The surface this nanobody covers is built from loops, strands and parts of helices, and it mixes nonpolar side chains with polar and charged ones. It belongs to the target, 2-dehydro-3-deoxy-6-phosphogalactonate aldolase from Bacillota.

Target sequence: MKDFSKVTVILRGYNYDETRTVMEALVQSNIRAVEITLNTEGALEIIEKISKEYGDRVSVGAGTVKNLDDAKKAIKAGATFILTPIVVEKEVIDECKKNNVVSVVGAMSPTEVWWCYENGADIVKVFPAKSCGTSYIKDIKAPLGNIPIMAVGGVSKDNAKEFIKNGADYLGIGSSLFNKEDIVNKDIESLVKTLKELEKEIE

Starting nanobody sequence: EVQLVESGGGLVQPGGSLRLSCAASGGIGSDDFMGWFRQAPGKEREFVAAILWGRGYTAYADSVKGRFTISADNSKNTAYLQMNSLKPEDTAVYYCAKLDAGYYTDWGQGTLVTVSS

In silico complex, binder last:
């Protein structure tokens, strides 16, 4: 996926104001994807508002998409990509393709990675990346080839470069990337500085 | 954050069975995973099995699929790993983990499983 952001920022449990604060920092960076998890209170409304306000500059996606119904609701709300926590039914992938929505499909084993790729996932999310070790993705790719992989789970500024070096094409990083107080206090400058530091690490 | 306590490890002959338990001291969300990892002496920790809490989705490392079964008892906040047809290669310290939204947040102390040939 040549235009999809290298880093996706994952927001779980953030309200609209907190999400908007993060968006104000993202638009000043080269990190241009945000995932709002569907288990967040009011997630579909937040996706809709944020997509309308920022969707021309940042890819706004839905996470914790577990089935076709979730995917349809997220797409209707304006999501341009989805992340699944699990291997989902092929119909979810097909629905994404029908609507020109990027599918990032969760997998934990090489067999699941292959299934996702073979069935048309745009990106395969390998989770839990840190706990499996930074060489795990390299080991998956050795027999399976150059599958587009997003490393998720324990990915941080400190290990991001190693994951990329070992074959991760994309990174999913949770809100622990940021100091929570910077979000609460709307300290956009500090959030942008954090994003720029991460960009430099993975250049 | 939760505290995780593993139990059920021990010495077993090849071909035998063990059941590991992981009791959690706090709430586990329906979108969290509980997982098992293992580390043999001199090797990196590796993924064994995970279950999506409350939803029944399970995943297994290819090396244990068909032999190990992960399950959960929500009323006891406990995950189980049933290990059948054990091999010397399964010898390791087994760790329970709670995984939230793409992050590991908590680890247990580990329980030793020894499969002697």
């Amino acid at each position: 996926m040549k235009d999809f952001s290298k880093v996706t920022v994952i927001l779980r449990g953030y309200n609209y104001d907190e999400t908007r604060t993060v968006m104000e920092a993202l638009v000043q960076s080269n990190i241009r994807a945000v995932e709002i998890t569907l288990n967040t209170e009011g997630a579909l409304e937040i996706i809709e508002k944020i997509s309308k306000e920022y969707g021309d500059r940042v890819s706004v996606g839905a996470g914790t998409v577990k089935n076709l119904d979730d995917a349809k609701k997220a797409i209707k709300a304006g999501a341009t990509f989805i992340l699944t926590p699990i291997v989902v039914e092929k119909e979810v992938i097909d629905e994404c393709k029908k609507n020109n929505v990027v599918s990032v499909v969760g997998a934990m084993s090489p067999t699941e990675v292959w299934w996702c790729y073979e069935n048309g996932a745009d990106i395969v999310k390998v989770f839990p990346a840190k706990s499996c070790g930074t060489s795990y993705i390299k080991d998956i790719k050795a027999p399976l080839g150059n599958i587009p992989i997003m490393a998720v789970g324990g990915v941080s500024k400190d290990n991001a470069k190693e994951f990329i070096k070992n074959g991760a094409d994309y990174l999913g990083i949770g809100s622990s990337l940021f100091n929570k107080e910077d979000i609460v206090n709307k300290d956009i400058e500090s959030l942008v500085k954090t994003l720029k530091e991460l960009e430099k690490e993975i250049e | 954050e939760v505290q995780l306590v593993e139990s059920g490890g021990g010495l077993v002959q090849p071909g035998g069975s063990l059941r590991l338990s992981c009791a959690a001291s706090g709430g586990i969300g329906s979108d969290d995973f509980m997982g098992w990892f293992r580390q043999a002496p001199g090797k990196e920790r590796e993924f064994v099995a995970a279950i999506l809490w409350g939803r029944g989705y399970t995943a297994y490392a290819d090396s244990v699929k068909g032999r190990f079964t992960i399950s959960a008892d929500n009323s006891k906040n406990t995950a189980y790993l049933q290990m059948n047809s054990l091999k010397p290669e399964d010898t390791a310290v087994y760790y329970c983990a709670k995984l939230d939204a793409g992050y590991y947040t908590d680890w247990g102390q580990g329980t030793l499983v020894t499969v002697s040939s």

Every structure and binding change here is a computer prediction, not an experimental observation. Residues are numbered sequentially along each chain, without an antibody numbering scheme. Each design mutates the template, meaning the best binder so far.

D31→G removes an acidic side chain from the binder's CDR1 loop. The starting nanobody has no reliable placement on the target, so the contacts of D31 are unknown. Is this mutation affinity-enhancing, affinity-reducing or neutral?

Affinity-reducing, by prediction. The glycine design cannot be placed reliably either, so contacts offer no explanation.

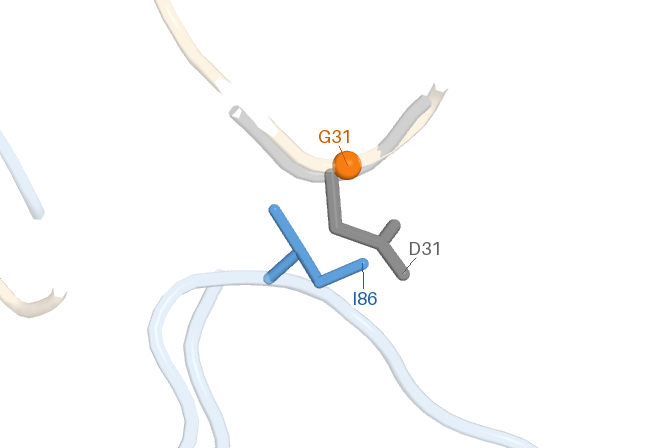
D31→G near target I86, with the old binder laid onto the new pose, the old side chain gray, the new residue orange and target residues blue. Throughout, dashed lines are the polar contacts of just the one model drawn; the text goes by what most predictions agree on, which may be fewer bonds.

L99→F puts an aromatic ring in CDR3, replacing a leucine whose partners are likewise unknown. Does binding drop?

No, predicted binding climbs, and this design becomes the template. The nanobody now settles into a defined position, with F99 against target M108, F127 and P128. The broad ring probably fills this nonpolar patch better than leucine does.

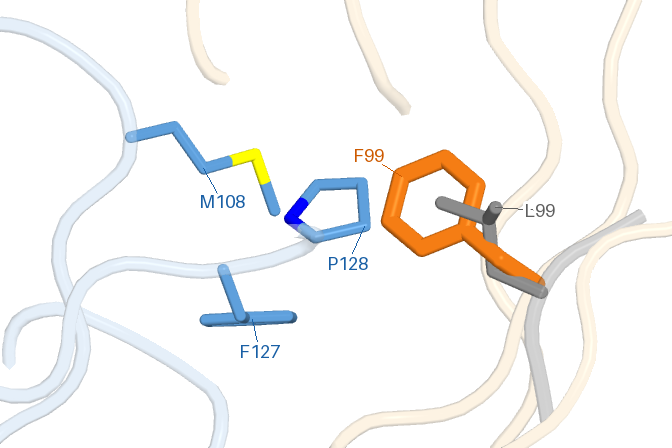
L99→F beside target M108, F127 and P128.

D100→R reverses the charge of a CDR3 residue that lies against target R12 and forms a salt bridge with it. Would you expect an improvement on the template?

No, it is a predicted step backward, and the binder's position becomes uncertain. An attraction to target R12 has probably given way to repulsion between two arginines.

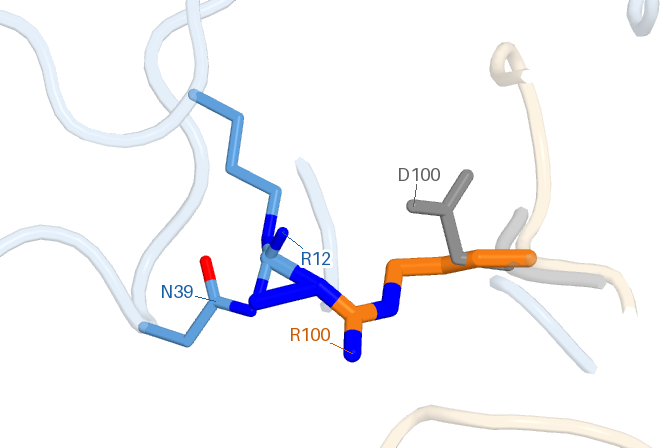
D100→R with target R12 and N39.

F33→L changes a CDR1 ring that nestles among target P85, I86, M108 and F127. Does this undermine what the template does well?

Yes, modelled binding weakens, and no dependable pose remains. Leucine is still hydrophobic, but it may be too small to span the same surface.

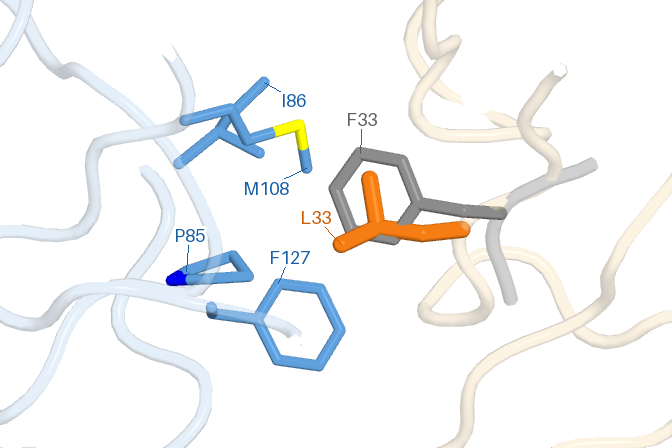
F33→L among target P85, I86, M108 and F127.

D31→N swaps an acid for its amide. In the template, D31 rests on target N39 and T64, hydrogen-bonds to that asparagine and forms a salt bridge with target K66. Good or bad for binding?

Bad, in the model: binding drops steeply and the placement is unreliable. Since the two side chains are nearly the same size, the lost negative charge is the likely cause.

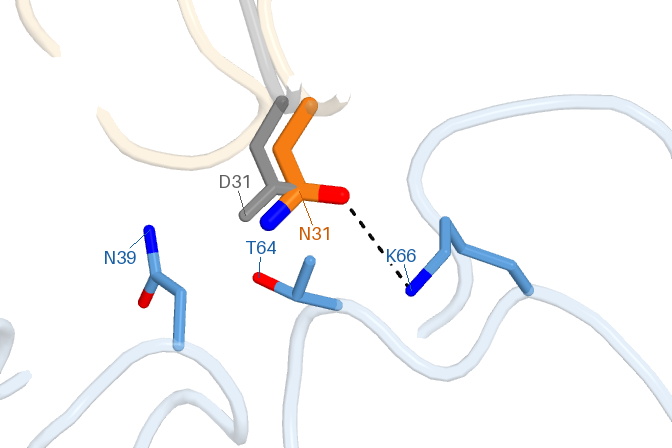
D31→N with target N39, T64 and K66.

L52→I and Y57→T both alter CDR2. L52 only grazes target K66 and I86, while Y57 leans on target I86 and hydrogen-bonds to target E112 and the backbone of target V87. Does the pair outperform the template?

No, it is predicted to underperform by a wide margin, with no clear pose. Threonine is probably too short to replace tyrosine's contacts, though the isoleucine may share the blame.

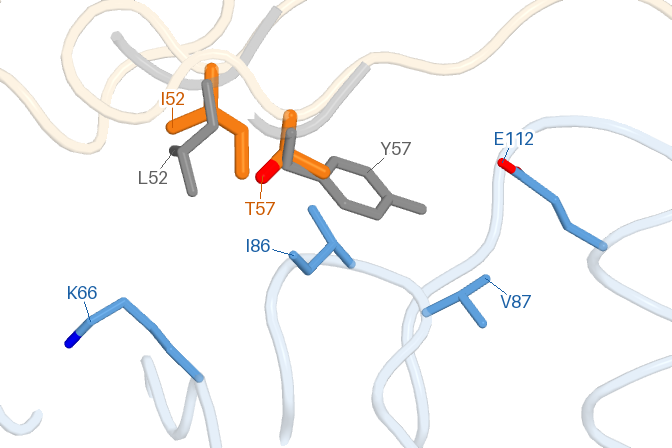
L52→I and Y57→T near target K66, I86, V87 and E112.

Y103→F removes a hydroxyl from CDR3. Y103 touches target I10, R12 and G174 and hydrogen-bonds to the backbone of the first two. Does this enhance affinity, reduce it or leave it alone?

The predicted effect is about neutral, so the template stays. F103 still meets target R12 and G174, suggesting that the hydrogen bonds add little net benefit.

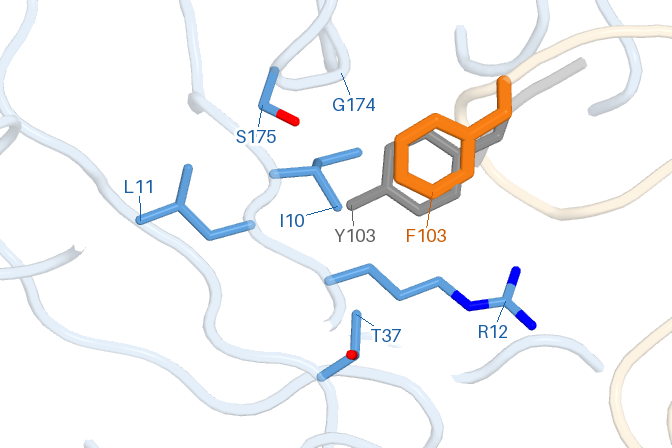
Y103→F with target I10, R12, G174 and their neighbors.

D100→Y puts a neutral ring in place of the CDR3 aspartate paired with target R12. Does binding fall?

Yes, computed binding falls. Y100 keeps contact with target R12 and gains hydrogen bonds to target N39 and T64, but the salt bridge goes, and binder Y103 loses its packing against target I10. As with arginine here, giving up the charge pair seems costly, and the new bonds do not appear to repay it.

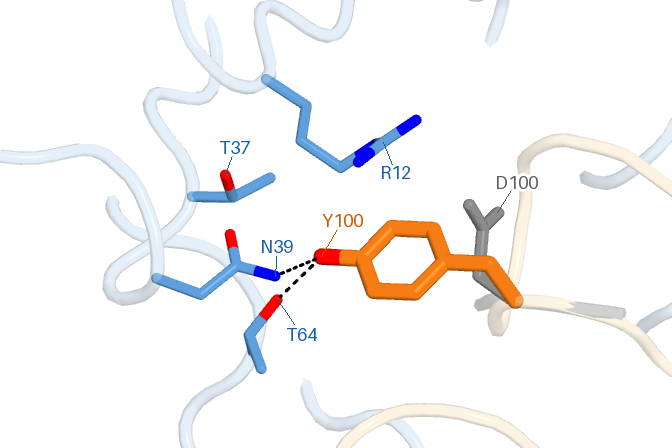
D100→Y with target R12, T37, N39 and T64.

F99→D substitutes a small acid for the CDR3 ring covering target M108, F127 and P128. Is this an improvement on the template?

No, the prediction is a large step backward, with no trustworthy placement. Aspartate covers less surface, and burying its charge against nonpolar groups is probably unfavorable.

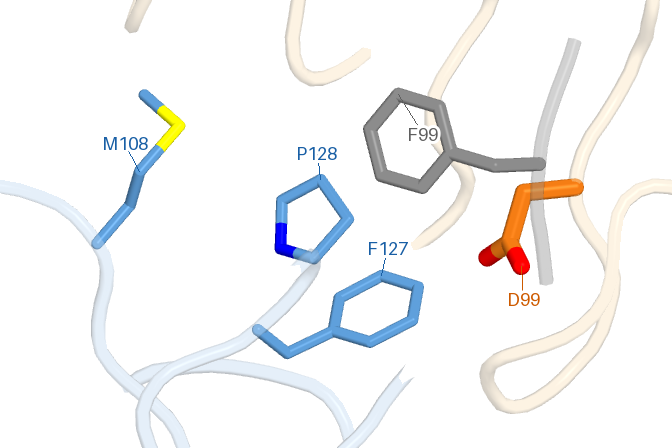
F99→D beside target M108, F127 and P128.

D100→F and Y103→F come together in CDR3. D100 pairs with target R12, and Y103 contacts target I10, R12 and G174. Do these mutations undercut the template?

Yes, predicted binding is far weaker, and the pose is unresolved. Y103→F alone changes little, so suspicion falls on the loss of aspartate, although a combined effect cannot be excluded.

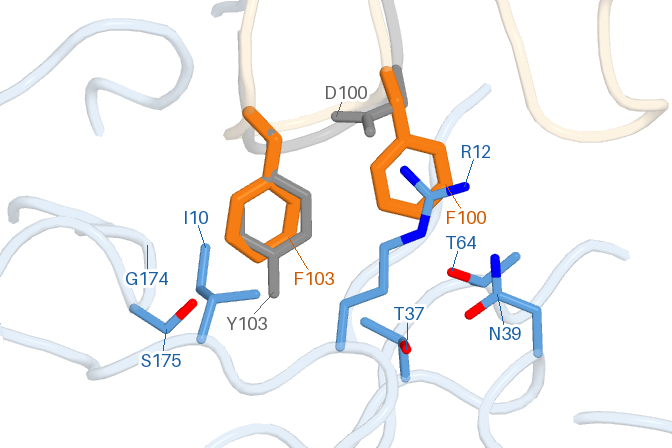
D100→F and Y103→F amid target residues including I10, R12, N39 and G174.

D31→N, R55→L and Y103→F change all three binding loops. D31 bonds with target N39 and K66, R55 in CDR2 presses its positive charge close to that same lysine, and Y103 meets target I10, R12 and G174. Good idea or bad idea?

Good, by prediction: affinity rises, and all three mutations enter the template. N31 hydrogen-bonds to target K66, L55 skims target I86, and F103 keeps the ring's three partners, while binder F33 loses touch with target I86. Relieving repulsion at position 55 is a plausible reason, since neither other mutation helps alone, but this design does not isolate it.

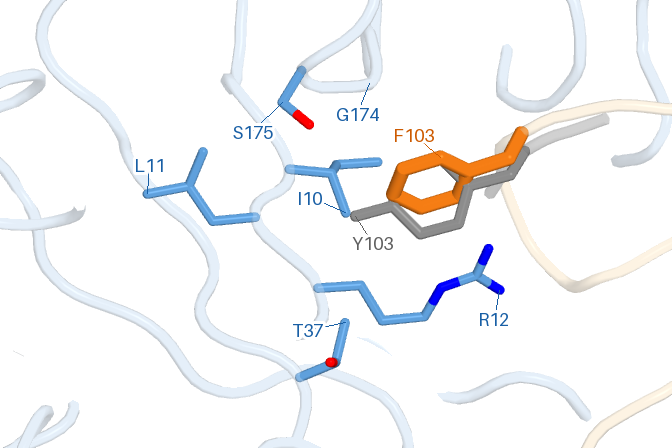
Y103→F, one of the three mutations, near target I10, R12 and G174.

A50→V, Y57→L and A59→I put branched hydrophobic residues in CDR2. Both alanines touch target M108, and Y57 engages target I86, V87 and E112. Does this design beat the template?

No, it falls far short in the model and cannot be placed with confidence. Leucine cannot make tyrosine's hydrogen bonds, and the larger replacements for alanine may crowd target M108. Either could be responsible.

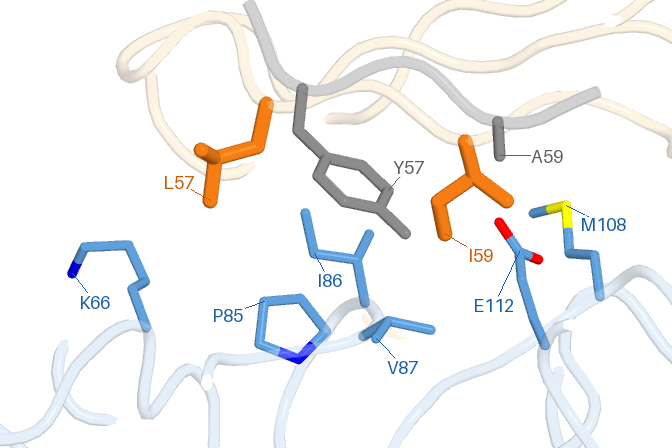
Y57→L and A59→I with target residues including I86, V87, M108 and E112.

Y57→H, Y104→E and T105→H span CDR2 and CDR3. Y57 contacts target I86, V87 and E112, Y104 brushes target R12, and T105 hydrogen-bonds to target S131. Would you class the set as enhancing, reducing or neutral?

Strongly reducing for predicted affinity, with no settled pose. Histidine may fail to reproduce the hydrogen bonds at position 57 or 105, but the three effects cannot be separated.

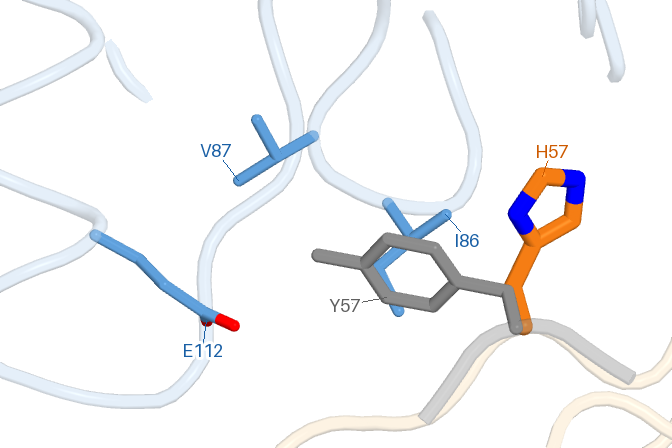
Y57→H beside target I86, V87 and E112.

N31→D returns the original acid to CDR1, where asparagine now hydrogen-bonds to target K66. Does binding decline?

No, it is predicted to rise, and D31 rejoins the template. It forms a salt bridge with target K66 and a hydrogen bond to target N39, although binder A59 slips off target M108. The charge again seems to matter. This design also differs from the roughly neutral Y103→F design only by R55→L, which supports a benefit from that mutation.

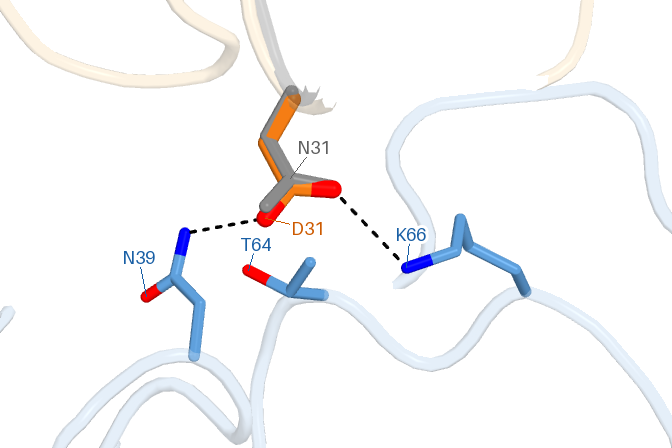
N31→D with target N39, T64 and K66.

F103→Y and Y104→D alter neighbors in CDR3. F103 touches target I10, R12 and G174 and shares a backbone hydrogen bond with target G154, whereas Y104 has no consistent partner. Should we expect a better binder?

Yes, a predicted improvement, and both mutations carry forward. Y103 contacts only target R12, D104 forms a salt bridge with target K130, and binder A59 regains target M108. The new charge pair may explain the gain, though neither mutation is tested alone on this template.

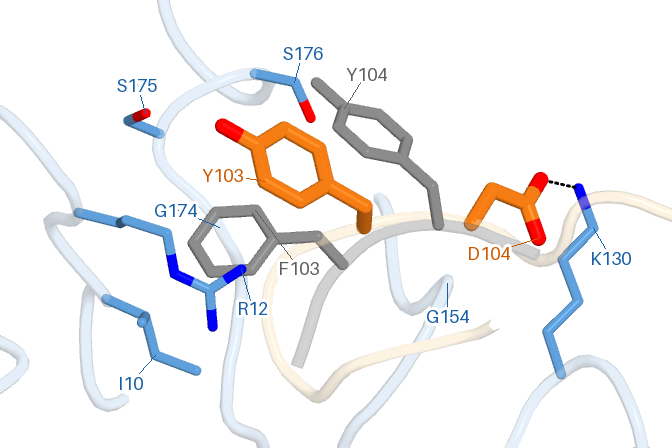
F103→Y and Y104→D with target residues including I10, R12, K130, G154 and G174.

Y57→L and F99→Y change two aromatic residues. Y57 reaches target I86, V87 and E112, and F99 covers target M108, F127 and P128. Does this undermine the template?

Yes, severely, according to the model. L57 retains only target I86, and Y99 only target F127 and P128. Binder F33, A50 and A59 also lose target M108, while binder D62 gains a hydrogen bond to target S109. Both the missing bonds at position 57 and a hydroxyl disturbing the nonpolar patch could contribute.

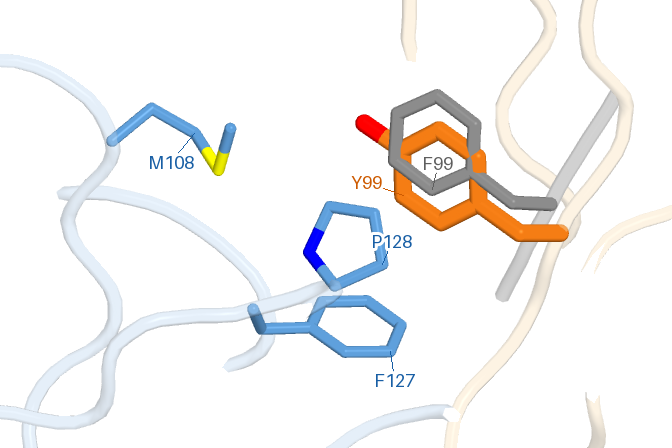
F99→Y beside target M108, F127 and P128.

Y57→R and A59→Y replace the CDR2 tyrosine that bonds to target V87 and E112 and the alanine resting on target M108. Helpful or harmful?

Harmful, with a large drop in computed binding. Y59 lies against target I86 and M108, but R57 makes only glancing contact with target I86 and V87. Binder D31 stops packing against target N39, binder F37 leaves target C132, and binder D104 loses its salt bridge to target K130. Such scattered losses suggest that the whole nanobody shifts.

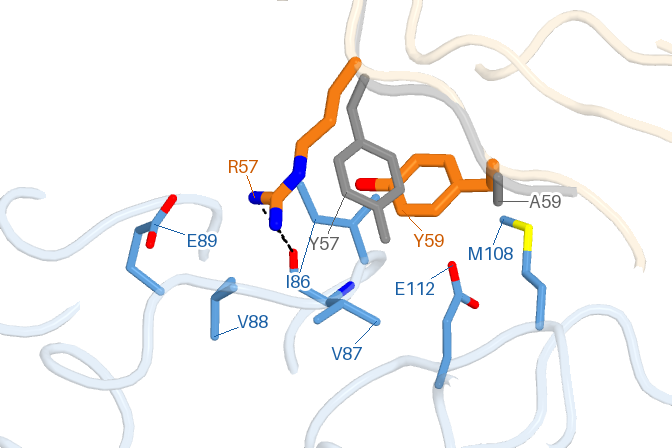
Y57→R and A59→Y with target residues including I86, V87, M108 and E112.

F99→D is now applied to the current template, where the ring still sits on target M108, F127 and P128. Does this design outperform the template?

No, its predicted binding is much poorer. D99 touches only target P128, and binder D100 no longer packs against target R12. Gains elsewhere apparently cannot offset a small, charged residue on this nonpolar patch.

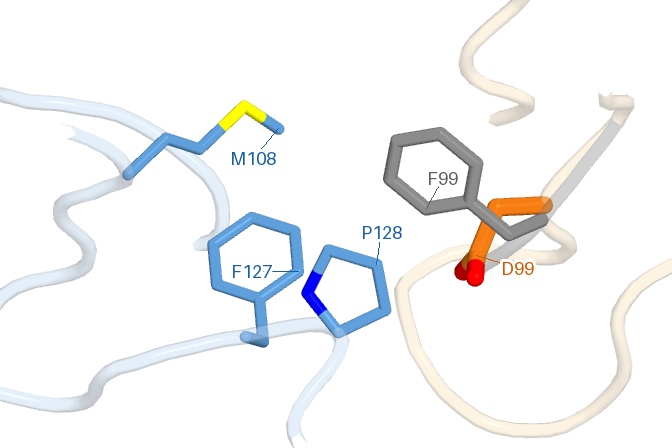
F99→D with target M108, F127 and P128.

The best design overall is the template produced by F103→Y and Y104→D. It differs from the start by R55→L, L99→F and Y104→D, has a confidently modelled interface, and is predicted to bind far better.

Final nanobody sequence: EVQLVESGGGLVQPGGSLRLSCAASGGIGSDDFMGWFRQAPGKEREFVAAILWGLGYTAYADSVKGRFTISADNSKNTAYLQMNSLKPEDTAVYYCAKFDAGYDTDWGQGTLVTVSS

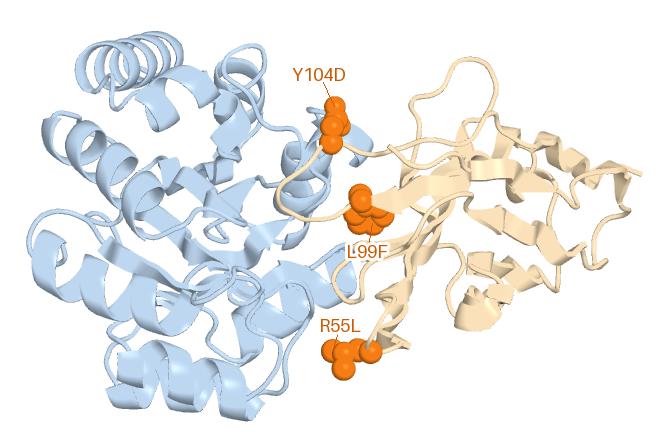
The final complex, with the target pale blue, the binder pale orange and side chains that differ from the start as orange spheres.

The predictions favor a hydrophobic center, with phenylalanines at binder positions 33 and 99 covering the patch around target M108 and F127. Binder F47, A50 and A59 also meet that methionine. Framework residues extend the interface, though their roles are untested: binder F37 and W107 lie by target S131, and binder D62 bonds to target T111.

Around this center, the predictions favor acids facing the target's positive charges: binder D31 opposite K66, D100 opposite R12 and, less certainly, D104 opposite K130. Binder position 55 does better with leucine than with arginine, and position 103 accepts tyrosine or phenylalanine. Binder Y57 looks worth keeping for its packing and hydrogen bonds, since every design lacking it fares much worse, although each carries other mutations too.

The changes to avoid in the binder, by these predictions, are smaller side chains at 33 or 99, an acid at 99, loss of the acids at 31 or 100, and positive charge beside target R12 or K66. Added bulk at binder positions 50 and 59 is also suspect, though that evidence comes only from combined mutations.